Student: The target is a DinB family protein from Bacteroidota: MNKINKPAPAEYAHFYSGYISEVGDENILAFLKKQSKEFVEYIKQIPDEKLLYKYEAGKWSVAEVLGHIIDTERVMAYRALRFARGDKAILSGYDQDEYVAAGRFDERSLSSLVAEFEGLRVSNLEFAQTLNEEESVRTGEANGAVFSVRALLYVMAGHLQHHWDILQQRYLD

The starting minibinder has 75 residues: SNYLNLTEEELQALKDDLSYYFGFTDDQYNEFIRILRTEGLEAAKQYFYAFMKEKYGVSKGEIYFLWHELADKFF

A model of the two together, with the target as the first chain:
């Protein structure tokens, strides 16, 4: 049983603390696994005609929100990998709007987006299960923001939860 | 859009989040709101970017991530 404890405040830049809070005291691997299953069930119910819906001009479409979730999962997992391996390099940031614009997510089917998300979350859960305590607390820096490996797992969970809440509140009722 | 019609409760929640998560002072909040109301959302975004870069040294990419999350909640 690889238990990954909640990161201490020093393990992440304070402006990420909202995402850490979304998990609370639950086991992070169990949270991520349950969240993935429930989120996939939720988004599979989205009507095809809603994929291009924007609740306001200048906002992302539903497909673009899903693509942003996928991109963020991949970036945070890459950071977790680098830091878990003891890599001391300071990693670059990325521009989410440029990624969404280049990602052409409005041209993707719902099934394609679901398959990519599921594949990522399965891969990230397998990786996280291999972490020992020492590896889970290793820290690094991505473009001025500090993270431990376990803080990045919590950020994955909290970030998805944030966007899931927005989908429910603003897009899909 | 919604930023022109924020209730007093929404404004206080925005102020609280800017202070708690990002370390805005009251003066920085007041300037942010002044810019939002007189120059619009894009200008307020640029003020937030400048603040975050100055205070934390974070790049545009990471700042943009945090701005988008804030904007989804309030704007």
């Amino acid at each position: 049983m690889n238990k990954i404890n909640k990161p201490a405040p020093a393990e992440y830049a304070h402006f990420y603390s909202g995402y850490i809070s979304e998990v609370g005291d639950e086991n992070i691997l169990a949270f991520l696994k349950k969240q993935s299953k429930e989120f996939v069930e939720y988004i599979k119910q989205i009507p095809d005609e809603k994929l291009l819906y924007k609740y306001e001009a200048g906002k992302w479409s539903v497909a673009e929100v899903l693509g942003h979730i996928i991109d963020t999962e991949r970036v945070m997992a890459y950071r977790a990998l680098r830091f878990a391996r003891g890599d001391k390099a300071i990693l670059s940031g990325y521009d989410q709007d440029e990624y969404v614009a280049a990602g052409r997510f409005d041209e993707r089917s719902l099934s394609s987006l679901v398959a990519e998300f599921e594949g990522l979350r399965v891969s990230n859960l397998e990786f996280a299960q291999t972490l020992n305590e020492e590896e889970s607390v290793r820290t690094g820096e991505a473009n001025g923001a500090v993270f431990s490996v376990r803080a990045l797992l919590y950020v994955m969970a909290g970030h998805l939860q944030h966007h899931w809440d927005i989908l429910q509140q603003r897009y899909l009722d | 859009s919604n930023y022109l019609n924020l209730t007093e409760e929404e404004l206080q929640a925005l102020k609280d989040d800017l202070s708690y998560y990002f370390g805005f002072t009251d003066d920085q909040y007041n300037e942010f709101i002044r810019i939002l109301r007189t120059e619009g959302l894009e200008a307020a975004k640029q003020y937030f970017y400048a603040f975050m870069k100055e205070k934390y040294g974070v790049s545009k990419g990471e700042i943009y991530f945090l701005w988008h999350e804030l904007a989804d909640k309030f704007f």

Where do they meet?

Tutor: The binder's fourth helix lies across the target's Tyr16, Tyr19, Arg79, the Asp95 to Asp97 stretch, and a histidine cluster of His159, His162 and His163. Its first and third helices gather around target Phe15. Every structure and effect on binding here is a computational prediction, not a measurement.

Student: What does F22V do in the binder's first helix?

Tutor: Predicted binding is about the same. Binder Phe22 rests against target Phe15, whereas valine finds no lasting partner. That ring seems dispensable, perhaps because other binder residues also cover Phe15. The start remains our reference, the best design so far.

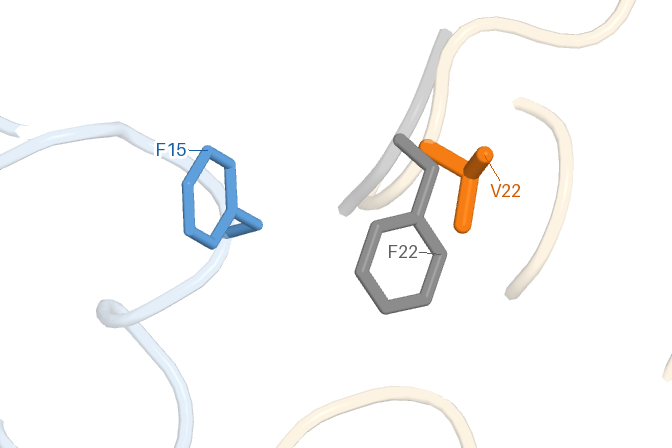
F22V beside target Phe15, with the old side chain gray, the new one orange and the target blue. Throughout, dashed lines are the polar contacts of just the one model drawn; some don't hold up in repeat predictions, and the text doesn't count them.

Student: And D72Q, in the fourth helix?

Tutor: It is expected to reduce affinity. Binder Asp72 touches target Ile166, and its backbone hydrogen-bonds to Arg170. With glutamine, the binder cannot be placed reliably, so its new contacts are unknown.

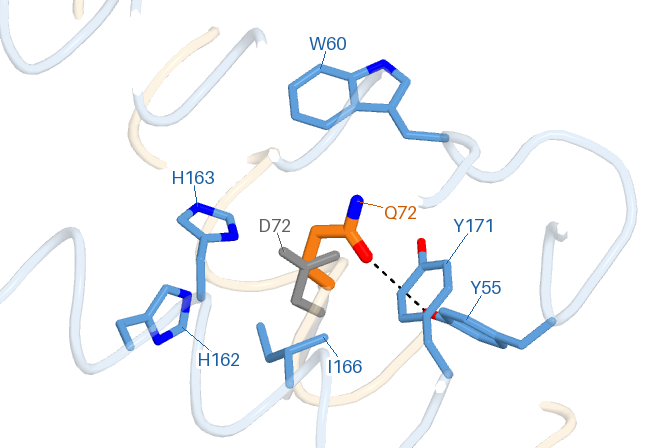
D72Q among target Tyr55, Trp60, His162 and Ile166.

Student: What about reversing a charge with K60E?

Tutor: This design is predicted to bind worse. Binder Lys60, at the start of the fourth helix, forms a salt bridge with target Asp95. Glutamate cannot make that pair, which may matter in this setting, though the new pose is uncertain.

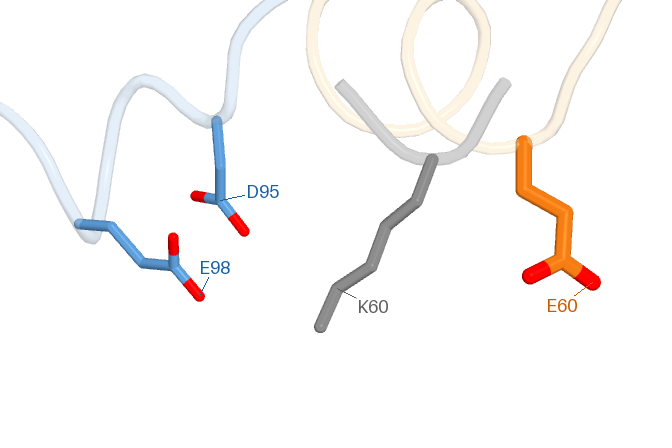
K60E near target Asp95 and Glu98.

Student: How does D72L fare?

Tutor: Affinity is expected to fall, and no dependable pose emerges. Leucine and glutamine both remove the charge of binder Asp72, so a short acid may suit this spot near target Arg170.

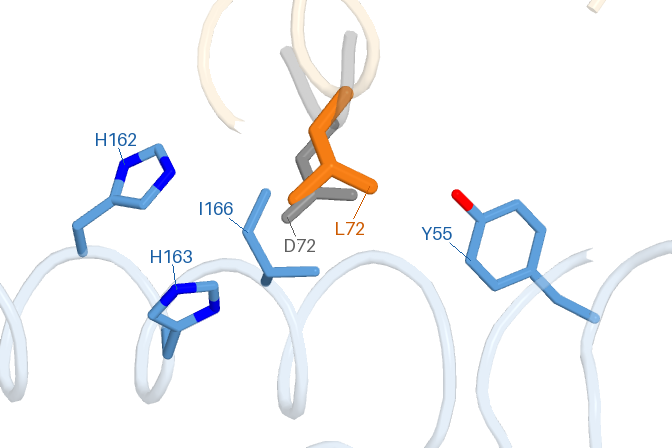
D72L with target Tyr55, His162, His163 and Ile166.

Student: What happens with Y64Q, in the same helix?

Tutor: It is predicted to bind better. Binder Tyr64 leans on target Asp97 and hydrogen-bonds to it. Glutamine keeps a bond there and adds others to target Asp95 and the Gln96 backbone. Its flexible amide can both donate and accept hydrogen bonds, which plausibly suits this polar patch. This becomes the reference.

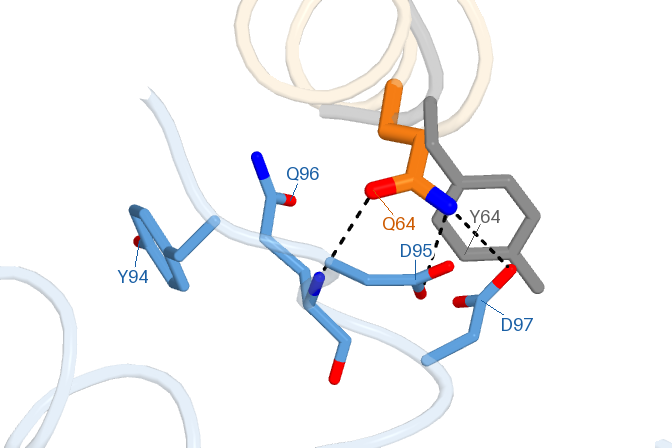
Y64Q beside target Tyr94, Asp95, Gln96 and Asp97.

Student: And S59G, in the loop before that helix?

Tutor: That edit is expected to enhance affinity greatly. Binder Ser59 hydrogen-bonds to target Asn143; with glycine, the bond runs backbone to backbone. Glycine allows backbone angles that other residues resist, which may let the loops fit together. It is carried forward.

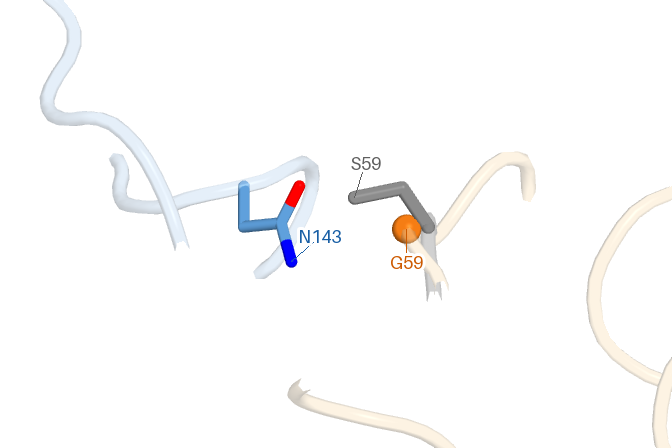
S59G next to target Asn143.

Student: What does E62K do in the fourth helix?

Tutor: The design is predicted to bind far worse. Binder Glu62 forms a salt bridge with target Arg79, hydrogen-bonds to Tyr16 and touches Asn143. Lysine would bring a positive charge toward the arginine, so repulsion is likely, although the resulting pose is unreliable.

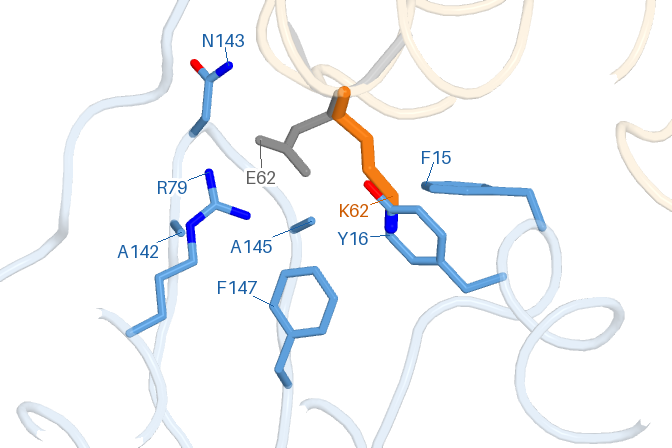
E62K laid onto the reference pose, near target Tyr16, Arg79 and Asn143.

Student: Suppose S1E, G59A and F75I come together?

Tutor: They are expected to reduce affinity sharply. Binder Glu1 keeps a backbone bond to target Glu56 but puts like charges close together. Binder Ala59 loses the backbone bond to target Asn143, and Ile75 gives up the phenylalanine's faint contacts with target Glu56, Lys59 and Arg170. Any of these could contribute.

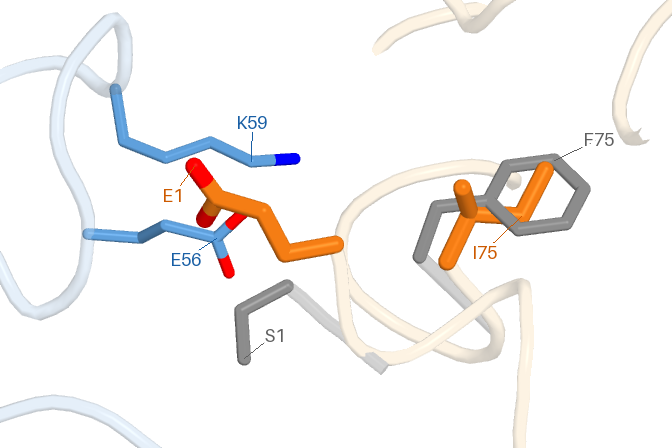
S1E and F75I with target Glu56 and Lys59.

Student: What about Y56F, in the third helix?

Tutor: Expected affinity is essentially unchanged, so the reference stays. Either ring sits against target Phe15, suggesting that the hydroxyl of binder Tyr56 adds little.

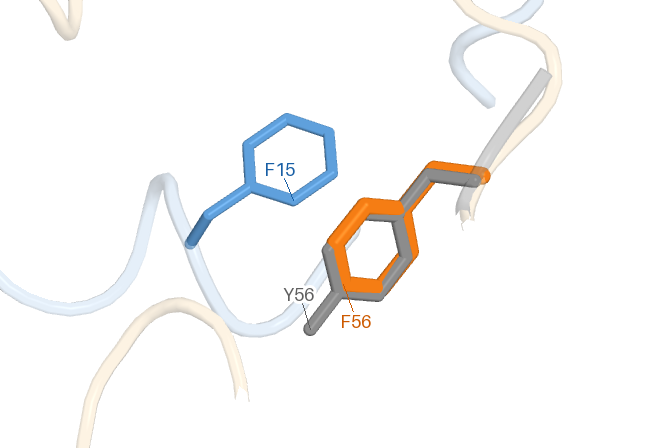
Y56F beside target Phe15.

Student: How do K60E, F65M and E69D fare together in the fourth helix?

Tutor: This design is predicted to bind better and becomes the reference. Binder Glu60 loses the bridge to target Asp95 and only grazes Asn143. Binder Met65 keeps the phenylalanine's contacts with target Met76 and His159, trading Thr72, Tyr94 and Gln96 for Tyr19. Where binder Glu69 rested against target Tyr19 and His162, aspartate hydrogen-bonds to Tyr19 and His163 while still touching His162. K60E alone was unfavorable earlier, so its companions may compensate, but this comparison cannot divide the credit.

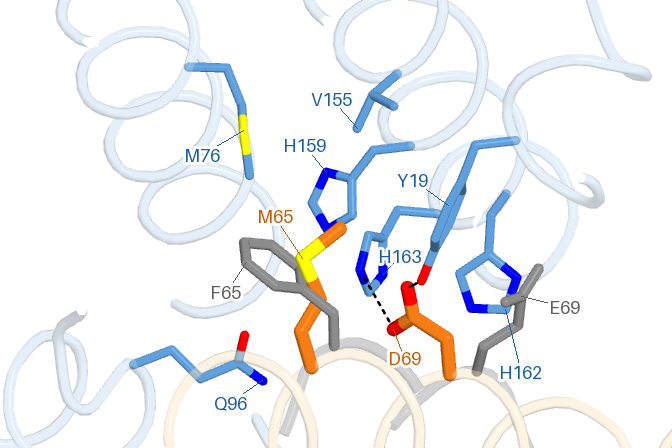
F65M and E69D among target Tyr19, Met76, His159, His162 and His163.

Student: What does D69P do?

Tutor: It is expected to reduce affinity. Proline touches target Tyr19 and His162, but the hydrogen bonds to Tyr19 and His163 disappear. It may also strain the binder's helix.

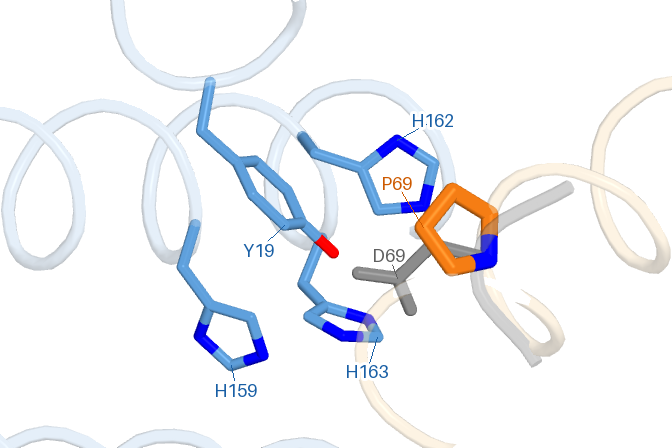
D69P with target Tyr19, His159, His162 and His163.

Student: And D69H?

Tutor: Predicted binding is worse. The histidine hydrogen-bonds to target Tyr19 and His162 but misses His163, and binder Gln64 loses its hold on target Asp97. The larger ring may shift the helix.

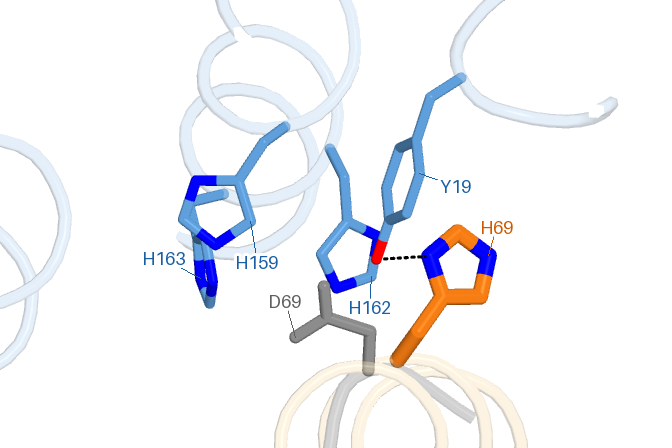
D69H beside target Tyr19, His159, His162 and His163.

Student: What about D69E, which keeps the charge?

Tutor: That design is also predicted to bind worse. Glutamate retains the bond to target Tyr19 but lacks the one to His163. This reversal isolates a benefit of binder Asp69 in the reference, and suggests that length matters even when charge is the same.

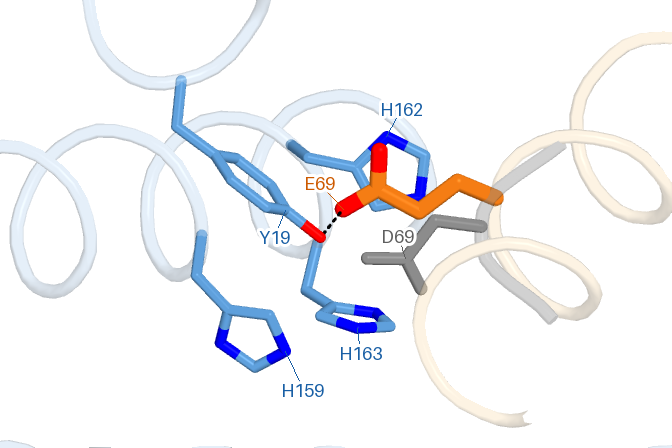
D69E near target Tyr19, His159, His162 and His163.

Student: What comes of combining E60K, D69K and F75L?

Tutor: A large drop in affinity is expected. Binder Lys60 regains the bridge to target Asp95, and Leu75, like phenylalanine, only brushes the target. Binder Lys69 lies against target Gly18, Tyr19 and His162 without aspartate's hydrogen bonds. Given the other edits at 69, it is the likeliest cause, though it is not isolated.

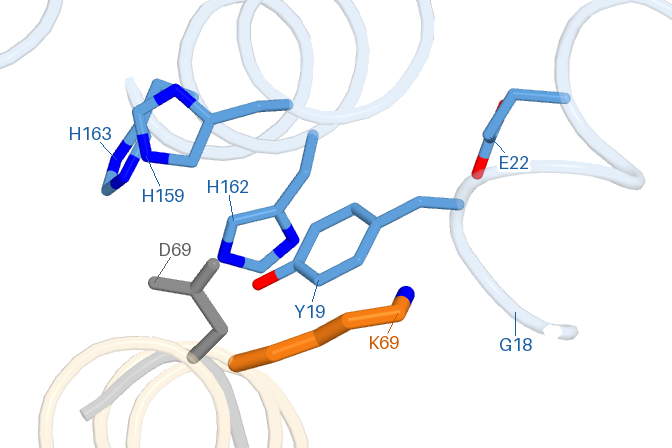
D69K among target Gly18, Tyr19, Glu22, His162 and His163.

Student: How about L66E, in the fourth helix?

Tutor: It is predicted to bind far worse. Binder Leu66 nestles against target Phe15 and Tyr16. Glutamate occupies the same place, probably at the cost of burying a charge among aromatic rings. Binder Asp69 and Asp72 also lose their bonds to target His163 and His162, respectively.

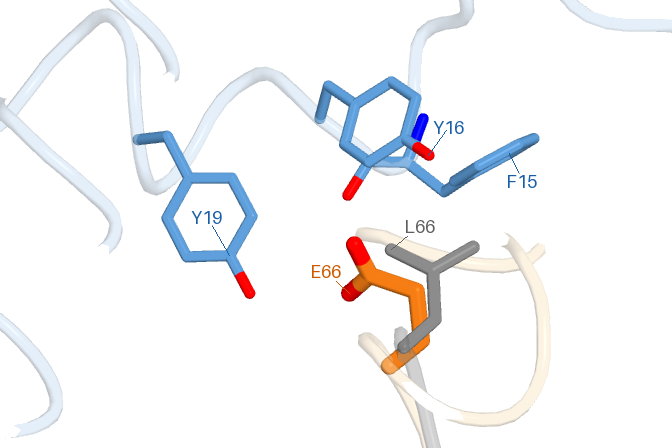
L66E with target Phe15, Tyr16 and Tyr19.

Student: And Y56G?

Tutor: This edit is expected to reduce affinity greatly. Glycine loses the contact with target Phe15, while binder Gln64 and Met65 slip from target Asp97 and Met76. Since phenylalanine is tolerated here, the ring's bulk probably matters, and glycine may also loosen the third helix.

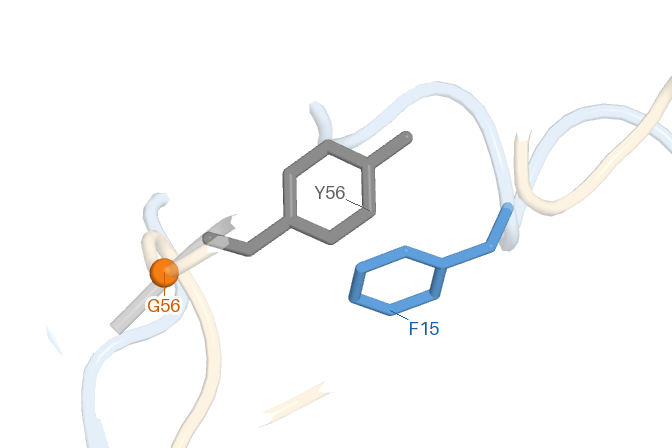
Y56G beside target Phe15.

Student: Which design is best overall?

Tutor: The one carrying S59G, K60E, Y64Q, F65M and E69D: SNYLNLTEEELQALKDDLSYYFGFTDDQYNEFIRILRTEGLEAAKQYFYAFMKEKYGVGEGEIQMLWHDLADKFF

It is predicted to bind far better than the start, with a confidently modelled interface.

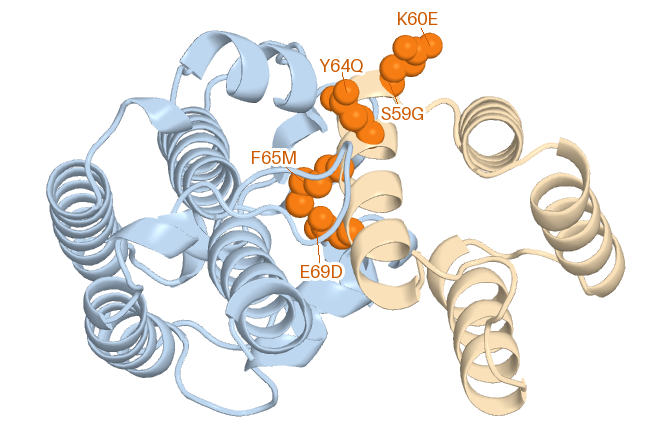
The whole complex, with the target pale blue, the binder pale orange and side chains that differ from the start as orange spheres.

Student: So what does this target want from a binder?

Tutor: The predictions favor nonpolar cover for target Phe15 and Tyr16, with leucine at binder position 66 and an aromatic ring at 56; position 22 is more forgiving. Binder Met65 fits against target Tyr19, Met76 and His159, though its own contribution is unresolved.

Around that core, they favor well-matched polar partners: binder Gly59 for the backbone of target Asn143, Glu62 for target Arg79 and Tyr16, Gln64 for target Asp95 to Asp97, the short Asp69 for target Tyr19 and His163, and Asp72 near target His162 and Arg170. In the binder, they argue against a positive charge at 62, an acid at 66, stripping the ring from 56, and replacing the aspartates at 69 and 72.